Nanobody side chains against a CYTH domain protein

The surface covered by this nanobody lay on a CYTH domain-containing protein from the Parcubacteria group. It centred on a strand and its flanking loops, where acidic and hydrophobic side chains mingled, and was bordered by helices bearing arginines and lysines. All structures and binding outcomes here were computed, and none was measured.

Target sequence: MKQEVEVQVIIKNPAEVERKLRKVGKFVETRKQIDKYFVLPQRDFFKKEPPVEYLRIRFEKGKNHLNYSFLHFGKNGWLRVTDEYETIIDKPEIVEEIFKKIGMVPKVTVIKIRRYFNCGNFETTLDQVNKLGNFMEIEAKRSFGSTTKTRKACLDFLRNLDIEYEMRLQMGYPRMLYRKLKKI

Starting nanobody: QVQLQESGGGLVQPGGSLRLSCAASGFTFSKYAMSWVRQAPEKGLEWVSTIGSILGYTYYKDSVKGRFTVSRDNAKNTLYLQMNSLKPEDAAQYYCARLRSFDPPTGEVGEDLRGQGTQVTVSS

Structure prediction before any mutation:
Amino acid sequence: MKQEVEVQVIIKNPAEVERKLRKVGKFVETRKQIDKYFVLPQRDFFKKEPPVEYLRIRFEKGKNHLNYSFLHFGKNGWLRVTDEYETIIDKPEIVEEIFKKIGMVPKVTVIKIRRYFNCGNFETTLDQVNKLGNFMEIEAKRSFGSTTKTRKACLDFLRNLDIEYEMRLQMGYPRMLYRKLKKI
Amino acid sequence: QVQLQESGGGLVQPGGSLRLSCAASGFTFSKYAMSWVRQAPEKGLEWVSTIGSILGYTYYKDSVKGRFTVSRDNAKNTLYLQMNSLKPEDAAQYYCARLRSFDPPTGEVGEDLRGQGTQVTVSS
């Protein structure tokens, strides 16, 4: 289990944001990620509002993963920390076939182009997410003493970028996309 | 000609209700988080409420929760604030603001556009 502390935002001008990220960090790489989300037939993670659990198979060239996540929210609905159980898998299509054979229920597929930046104590990603738009995530690479202090460090980094943003509380991509598709 | 114009202020008795409107023009309204802020005489600006751009999530200052409701109509480019159970301490000039940034845990707003405001007076 690995704990992640991050800040997640909606951005309007990804080109400007990338220019500013390149001034304070280093571009690492671009990856395409196809995340297929599943639930148990008797336990639909998406029925809880907000969802606190996700199970996904990530199709990503050379870096396929199986991931289970548990999300911990604070009093004002901000994401404090995520417990992640993650392992590399060789053949994600076989894992997907196994899931279907044993009755796991597919819920949503999130397709995105993710650009990674190394910004010292922070890993920052710019995401172009099919059908949703543009987003940024700032993940702390180390603890700053507590979950609260670590989140504050992420927020300070974000504010120092001096960009337009809207904080996205409780709204992971699978939840946003699932709700958007159900309303069409 | 990017513009925000508030209306709907007035004089009410304690316990009364008002609905404020804010008409937006000159920009893509649906893409922005929007806030209501207020200012009483000789006091600083105080954040009241925010509504997000995606899925319309709403946020309120603790002192107005349960009494005020923020909403938006993206088809009409209009932001609303329904104020119920008004108290004398709610009397202020109310401003509609377009947000450049918003941090819900702290309630801090980074506005980049603000209207001229509408006055709310609560008679004692």

Residues are numbered sequentially along each chain, not by an antibody scheme. Initially, the binder's CDR1 rested against target K12 and E166, CDR2 reached target I10, F135 and M171, and CDR3 ran alongside target D162 to M167. Each edit was made on the best design so far, the incumbent, and compared with it.

The predicted effect of S101T, in CDR3, on binding was positive. Threonine lay against target Y165 as serine had, while the binder's neighbouring F102 gained backbone hydrogen bonds with target Y165 and M167 and contact with E166. A beta-branched residue favors an extended backbone, which may have encouraged this pairing. The design became the incumbent.

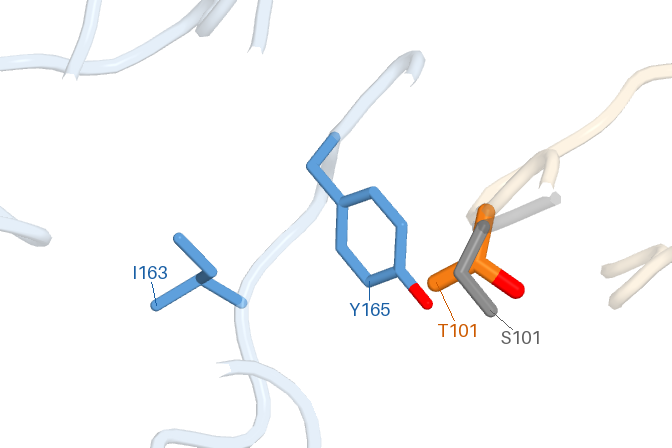
S101T with target I163 and Y165, showing the old side chain in gray, the new in orange and target residues in blue. Here and below, any dashes link polar atoms that lie close in one sampled model; some don't hold up in repeat predictions, and the text doesn't count them.

With Y32H, in CDR1, the design likely ranked alongside the incumbent as a binder. Either ring leaned on target K12, suggesting that histidine could do the same job, although binder F102 lost touch with target E166. Tyrosine stayed.

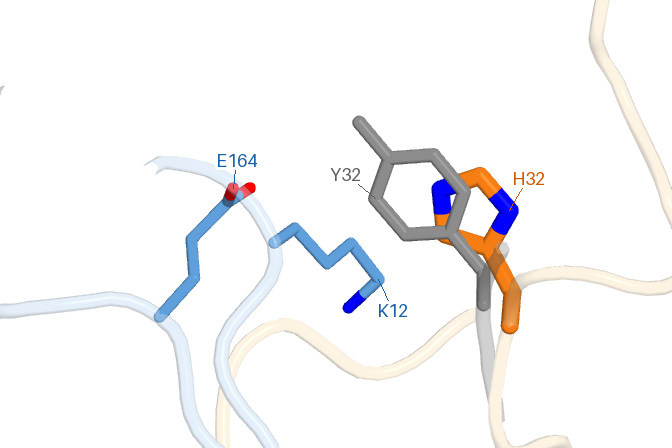
Y32H with target K12 and E164.

In the predictions, Y57T, in CDR2, appeared to compromise binding severely. Tyrosine had packed against target M171 and R175 and hydrogen-bonded to the latter. The variant could not be placed reliably, perhaps because a short, uncharged side chain could not replace those contacts.

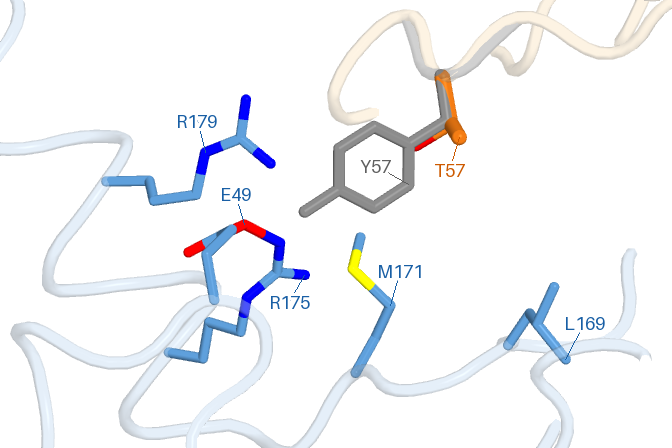
Y57T overlaid on the earlier pose, with target M171, R175 and R179.

For Y57D, the computed verdict was neutral for binding. Aspartate traded the tyrosine's contacts for a salt bridge with target R168, and binder L55 met target K180. Charge pairing plausibly made up for the missing ring, but the incumbent stood.

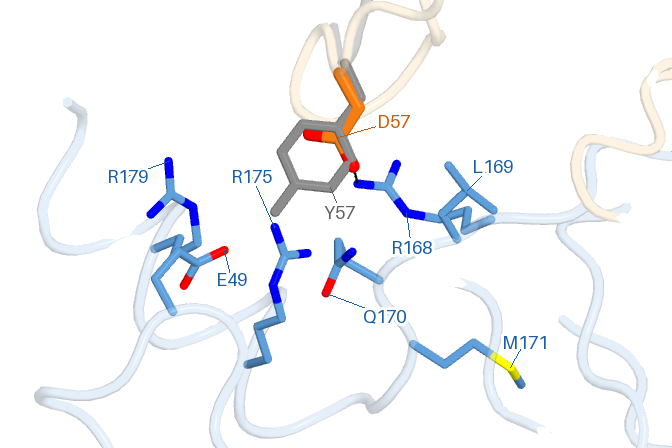
Y57D with target R168, M171 and R175.

T101Y gave a binder predicted to be far looser than the incumbent. Threonine had sat against target Y165, whereas tyrosine yielded no dependable pose. The ring may have been too bulky for a site that accommodated serine and threonine.

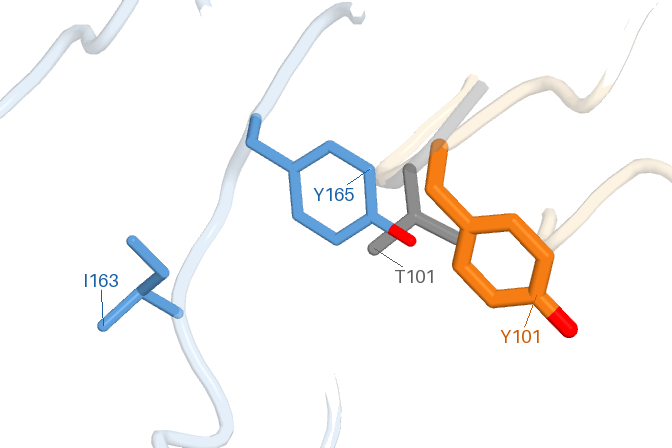
T101Y overlaid on the earlier pose, with target I163 and Y165.

When the binder took on R100K, in CDR3, its modelled engagement with the target was impaired. Arginine had held target D162 through packing, a salt bridge and a hydrogen bond to that residue's backbone. Lysine lost these, keeping contact with target E164 and the backbone pairing with Y165, and binder F102 and D103 also lost packing. Positive charge alone seemed insufficient.

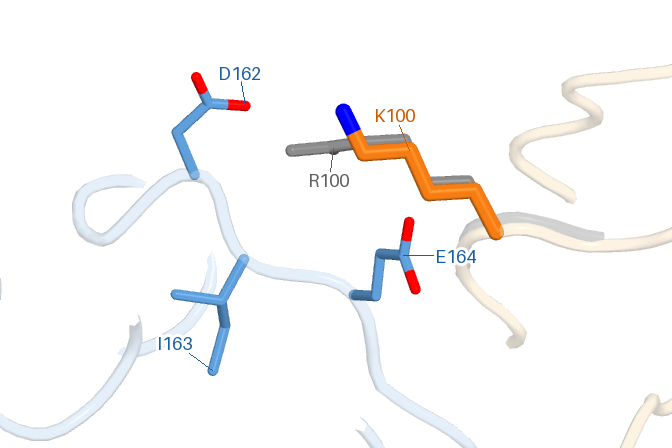
R100K with target D162, I163 and E164.

The effect of P105T, further along CDR3, was positive for predicted binding. Proline had touched target W78 and M167. Threonine kept the W78 contact and added a backbone hydrogen bond to target N76, while binder E108 formed a salt bridge with target R159. Removing proline's constraint may have let the loop settle, and the edit was carried forward.

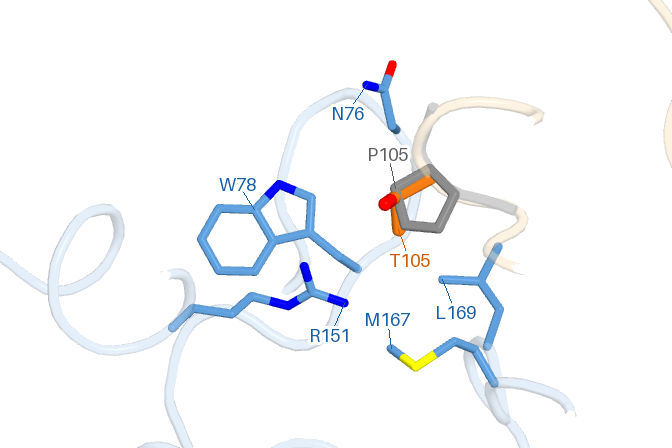
P105T with target N76, W78 and M167.

With Y59I, in CDR2, the design likely ranked far below the incumbent as a binder. Tyrosine had only grazed target L169, yet isoleucine left no trustworthy pose. So light a contact did not explain the loss.

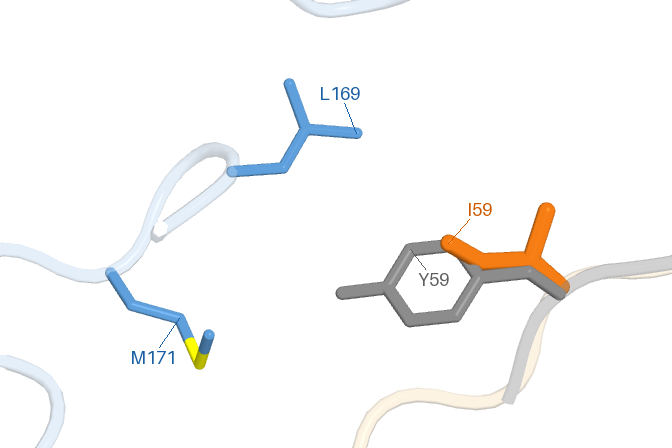
Y59I overlaid on the earlier pose, with target L169 and M171.

As modelled, T105R appeared to compromise binding. Arginine retained target W78 and reached L155, but gave up the bond to N76 and came close to target R151, where like charges probably repelled. Binder I54 also lost contact with target M176.

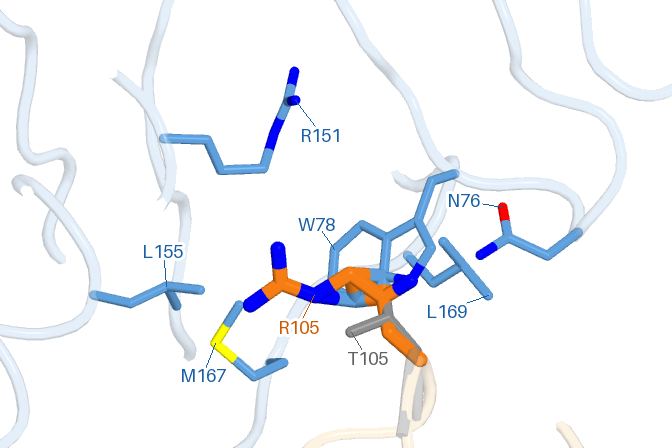
T105R with target N76, W78, R151 and L155.

The computed verdict on F102L, in CDR3, was strongly destabilizing for binding. Phenylalanine had paired its backbone with target Y165 and M167, and the variant had no reliable placement. Leucine can make the same backbone bonds, so the ring may have helped shape the loop.

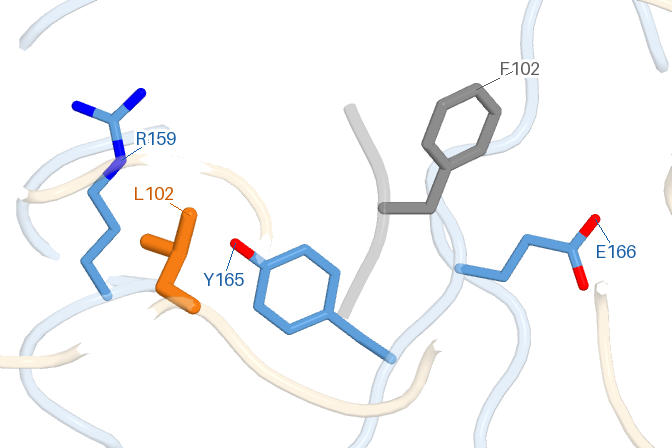
F102L overlaid on the earlier pose, with target R159, Y165 and E166.

R100H produced a binder expected to be much looser than the incumbent. Arginine's hold on target D162 gave way to an uncertain pose. Histidine, shorter and mostly uncharged, probably could not reproduce the salt bridge.

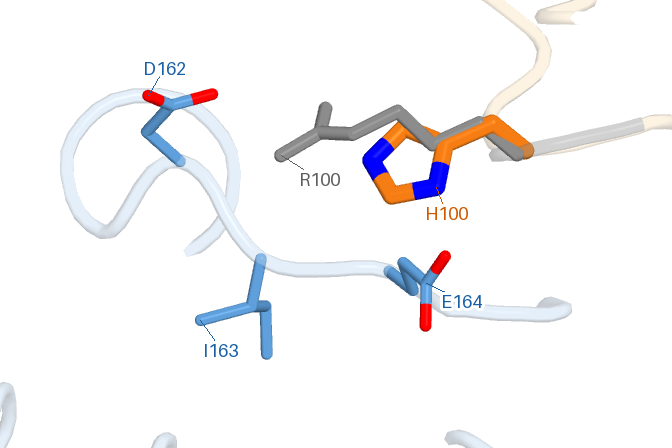
R100H overlaid on the earlier pose, with target D162, I163 and E164.

When the binder, now carrying T105, took on Y57D, its predicted engagement was preserved. Tyrosine's packing against target M171 and hydrogen bonds to R175 and R179 were exchanged for salt bridges with R168 and R175. Binder L55 and P104 gained contacts while I54 and T105 lost some. The trade again seemed even, and tyrosine stayed.

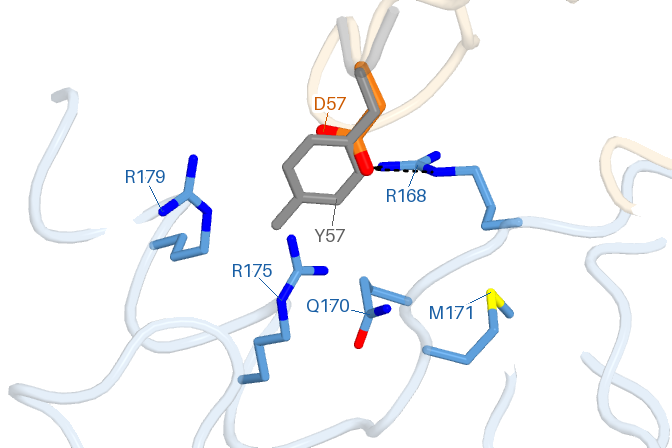
Y57D with target R168, M171, R175 and R179.

The modelled effect of G52R, in CDR2, on binding was neutral. Glycine had scarcely reached target E166, whereas arginine formed a salt bridge with it and hydrogen-bonded to the backbone of target M167. However, binder D103 lost its salt bridge with target R159, and binder I54 its contact with target M176. The cost of partly burying a charge may also have offset the gains. The edit was not kept.

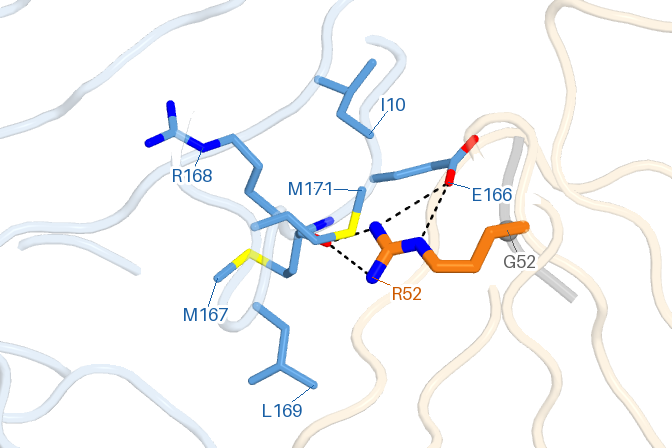
G52R with target E166, M167 and M171.

With A33R, in CDR1, the design's predicted binding ranked far below the incumbent's. Alanine had fitted against target E166, and arginine gave no credible pose despite its complementary charge. There was probably too little room.

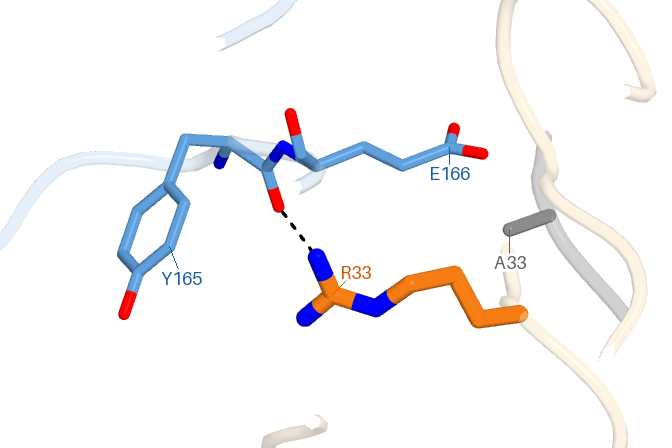
A33R with target Y165 and E166.

In the computation, R100V appeared to compromise binding badly, leaving the pose unresolved. Valine had neither the reach nor the polar groups with which arginine engaged target D162, a likely reason for the loss.

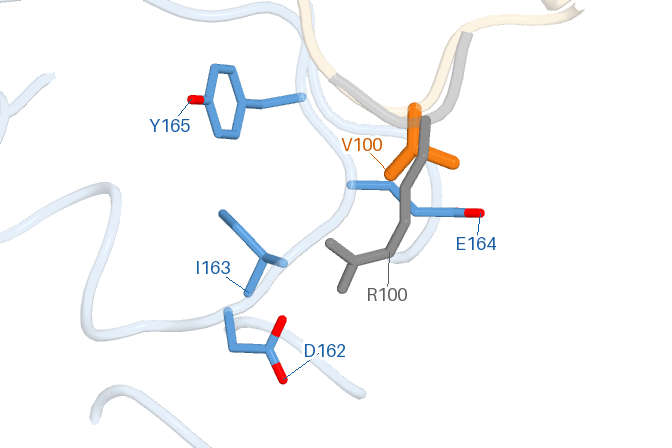
R100V overlaid on the earlier pose, with target D162 to Y165.

For R100D, the predicted verdict was sharply destabilizing for binding. The binder adopted a different pose, with a backbone hydrogen bond to target R159 replacing the arginine's contacts. In the original pose, aspartate would presumably have been repelled by target D162 and E164.

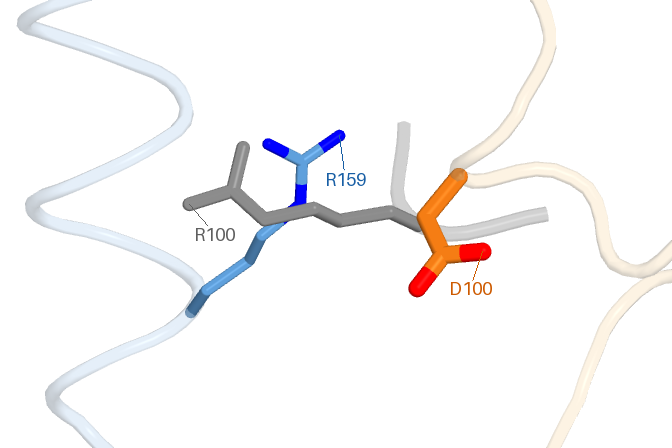
R100D with target R159, the earlier binder overlaid on the new pose.

G52M gave a binder predicted to be far tighter than the incumbent. Where glycine had merely brushed target E166, methionine packed against both E166 and M171. Binder L55 gained a backbone hydrogen bond to target R179, and binder R100 touched target I163. Binder I54 and D103 lost the same contacts as with G52R, suggesting that the advantage lay in filling this space with a flexible, nonpolar chain. The design became the incumbent.

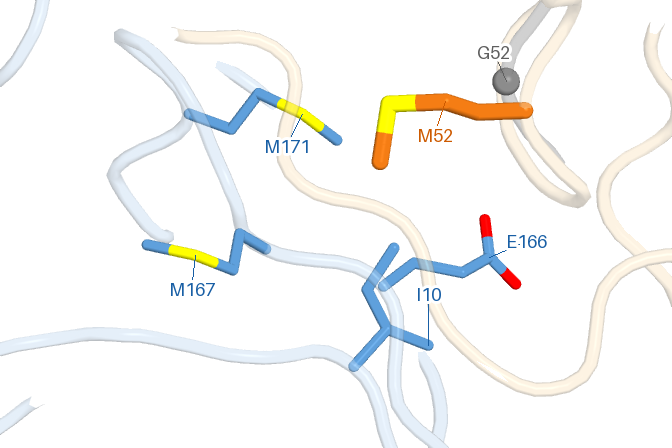
G52M with target I10, E166, M167 and M171.

When the binder took on L55N, in CDR2, its expected engagement was preserved. Leucine had lain against target M176 and K180 and bonded through its backbone to R179. Asparagine made no lasting contact, but binder G56 and Y57 gained hydrogen bonds to target R179, possibly compensating. Leucine stayed.

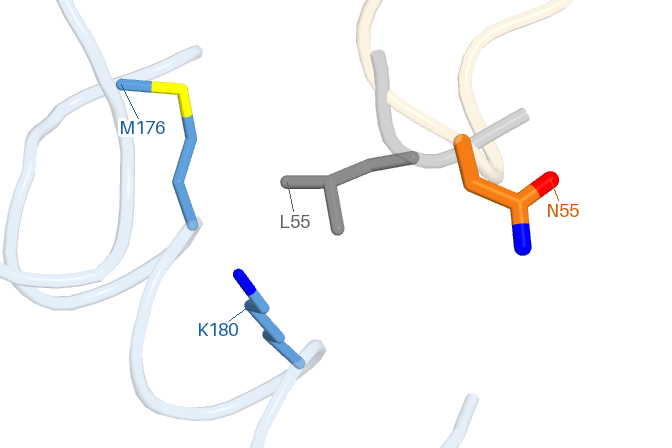
L55N with target M176 and K180.

The best design overall was G52M/S101T/P105T, which had a confidently modelled interface and ranked far above the start in predicted binding.

Final sequence: QVQLQESGGGLVQPGGSLRLSCAASGFTFSKYAMSWVRQAPEKGLEWVSTIMSILGYTYYKDSVKGRFTVSRDNAKNTLYLQMNSLKPEDAAQYYCARLRTFDPTTGEVGEDLRGQGTQVTVSS

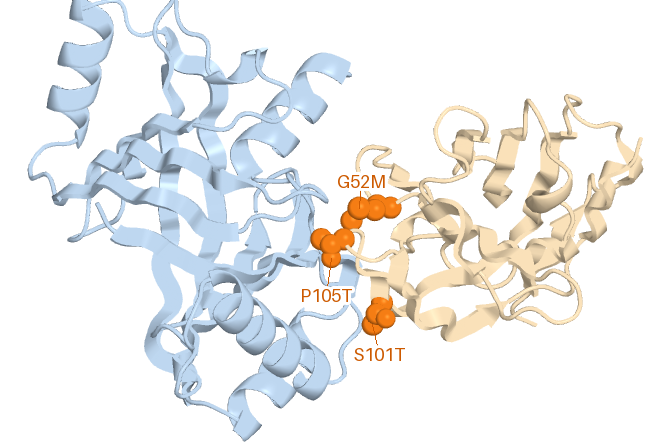
The final complex, with the target in pale blue, the binder in pale orange and the side chains of G52M/S101T/P105T as orange spheres.

Against this target, the predictions favored a CDR3 that paired its backbone with target Y165 and M167. That loop did best with arginine at 100 to engage target D162, a small beta-branched threonine at 101, phenylalanine at 102, and threonine at 105 beside target N76 and W78. In CDR2 they favored nonpolar methionine at 52 against target E166 and M171, tyrosine at 59, and either tyrosine or aspartate at 57 to meet the target's arginines. Binder S53 bonded to target E166 and binder I54 covered a hydrophobic patch, though neither was varied. Binder positions 32 and 55 each tolerated the one replacement tried.

The predictions disfavored every tested substitute for binder R100, even lysine, along with bulky residues at 33 and 101, positive charge at 105 near target R151, and the replacement of aromatic rings by threonine at 57, isoleucine at 59 or leucine at 102.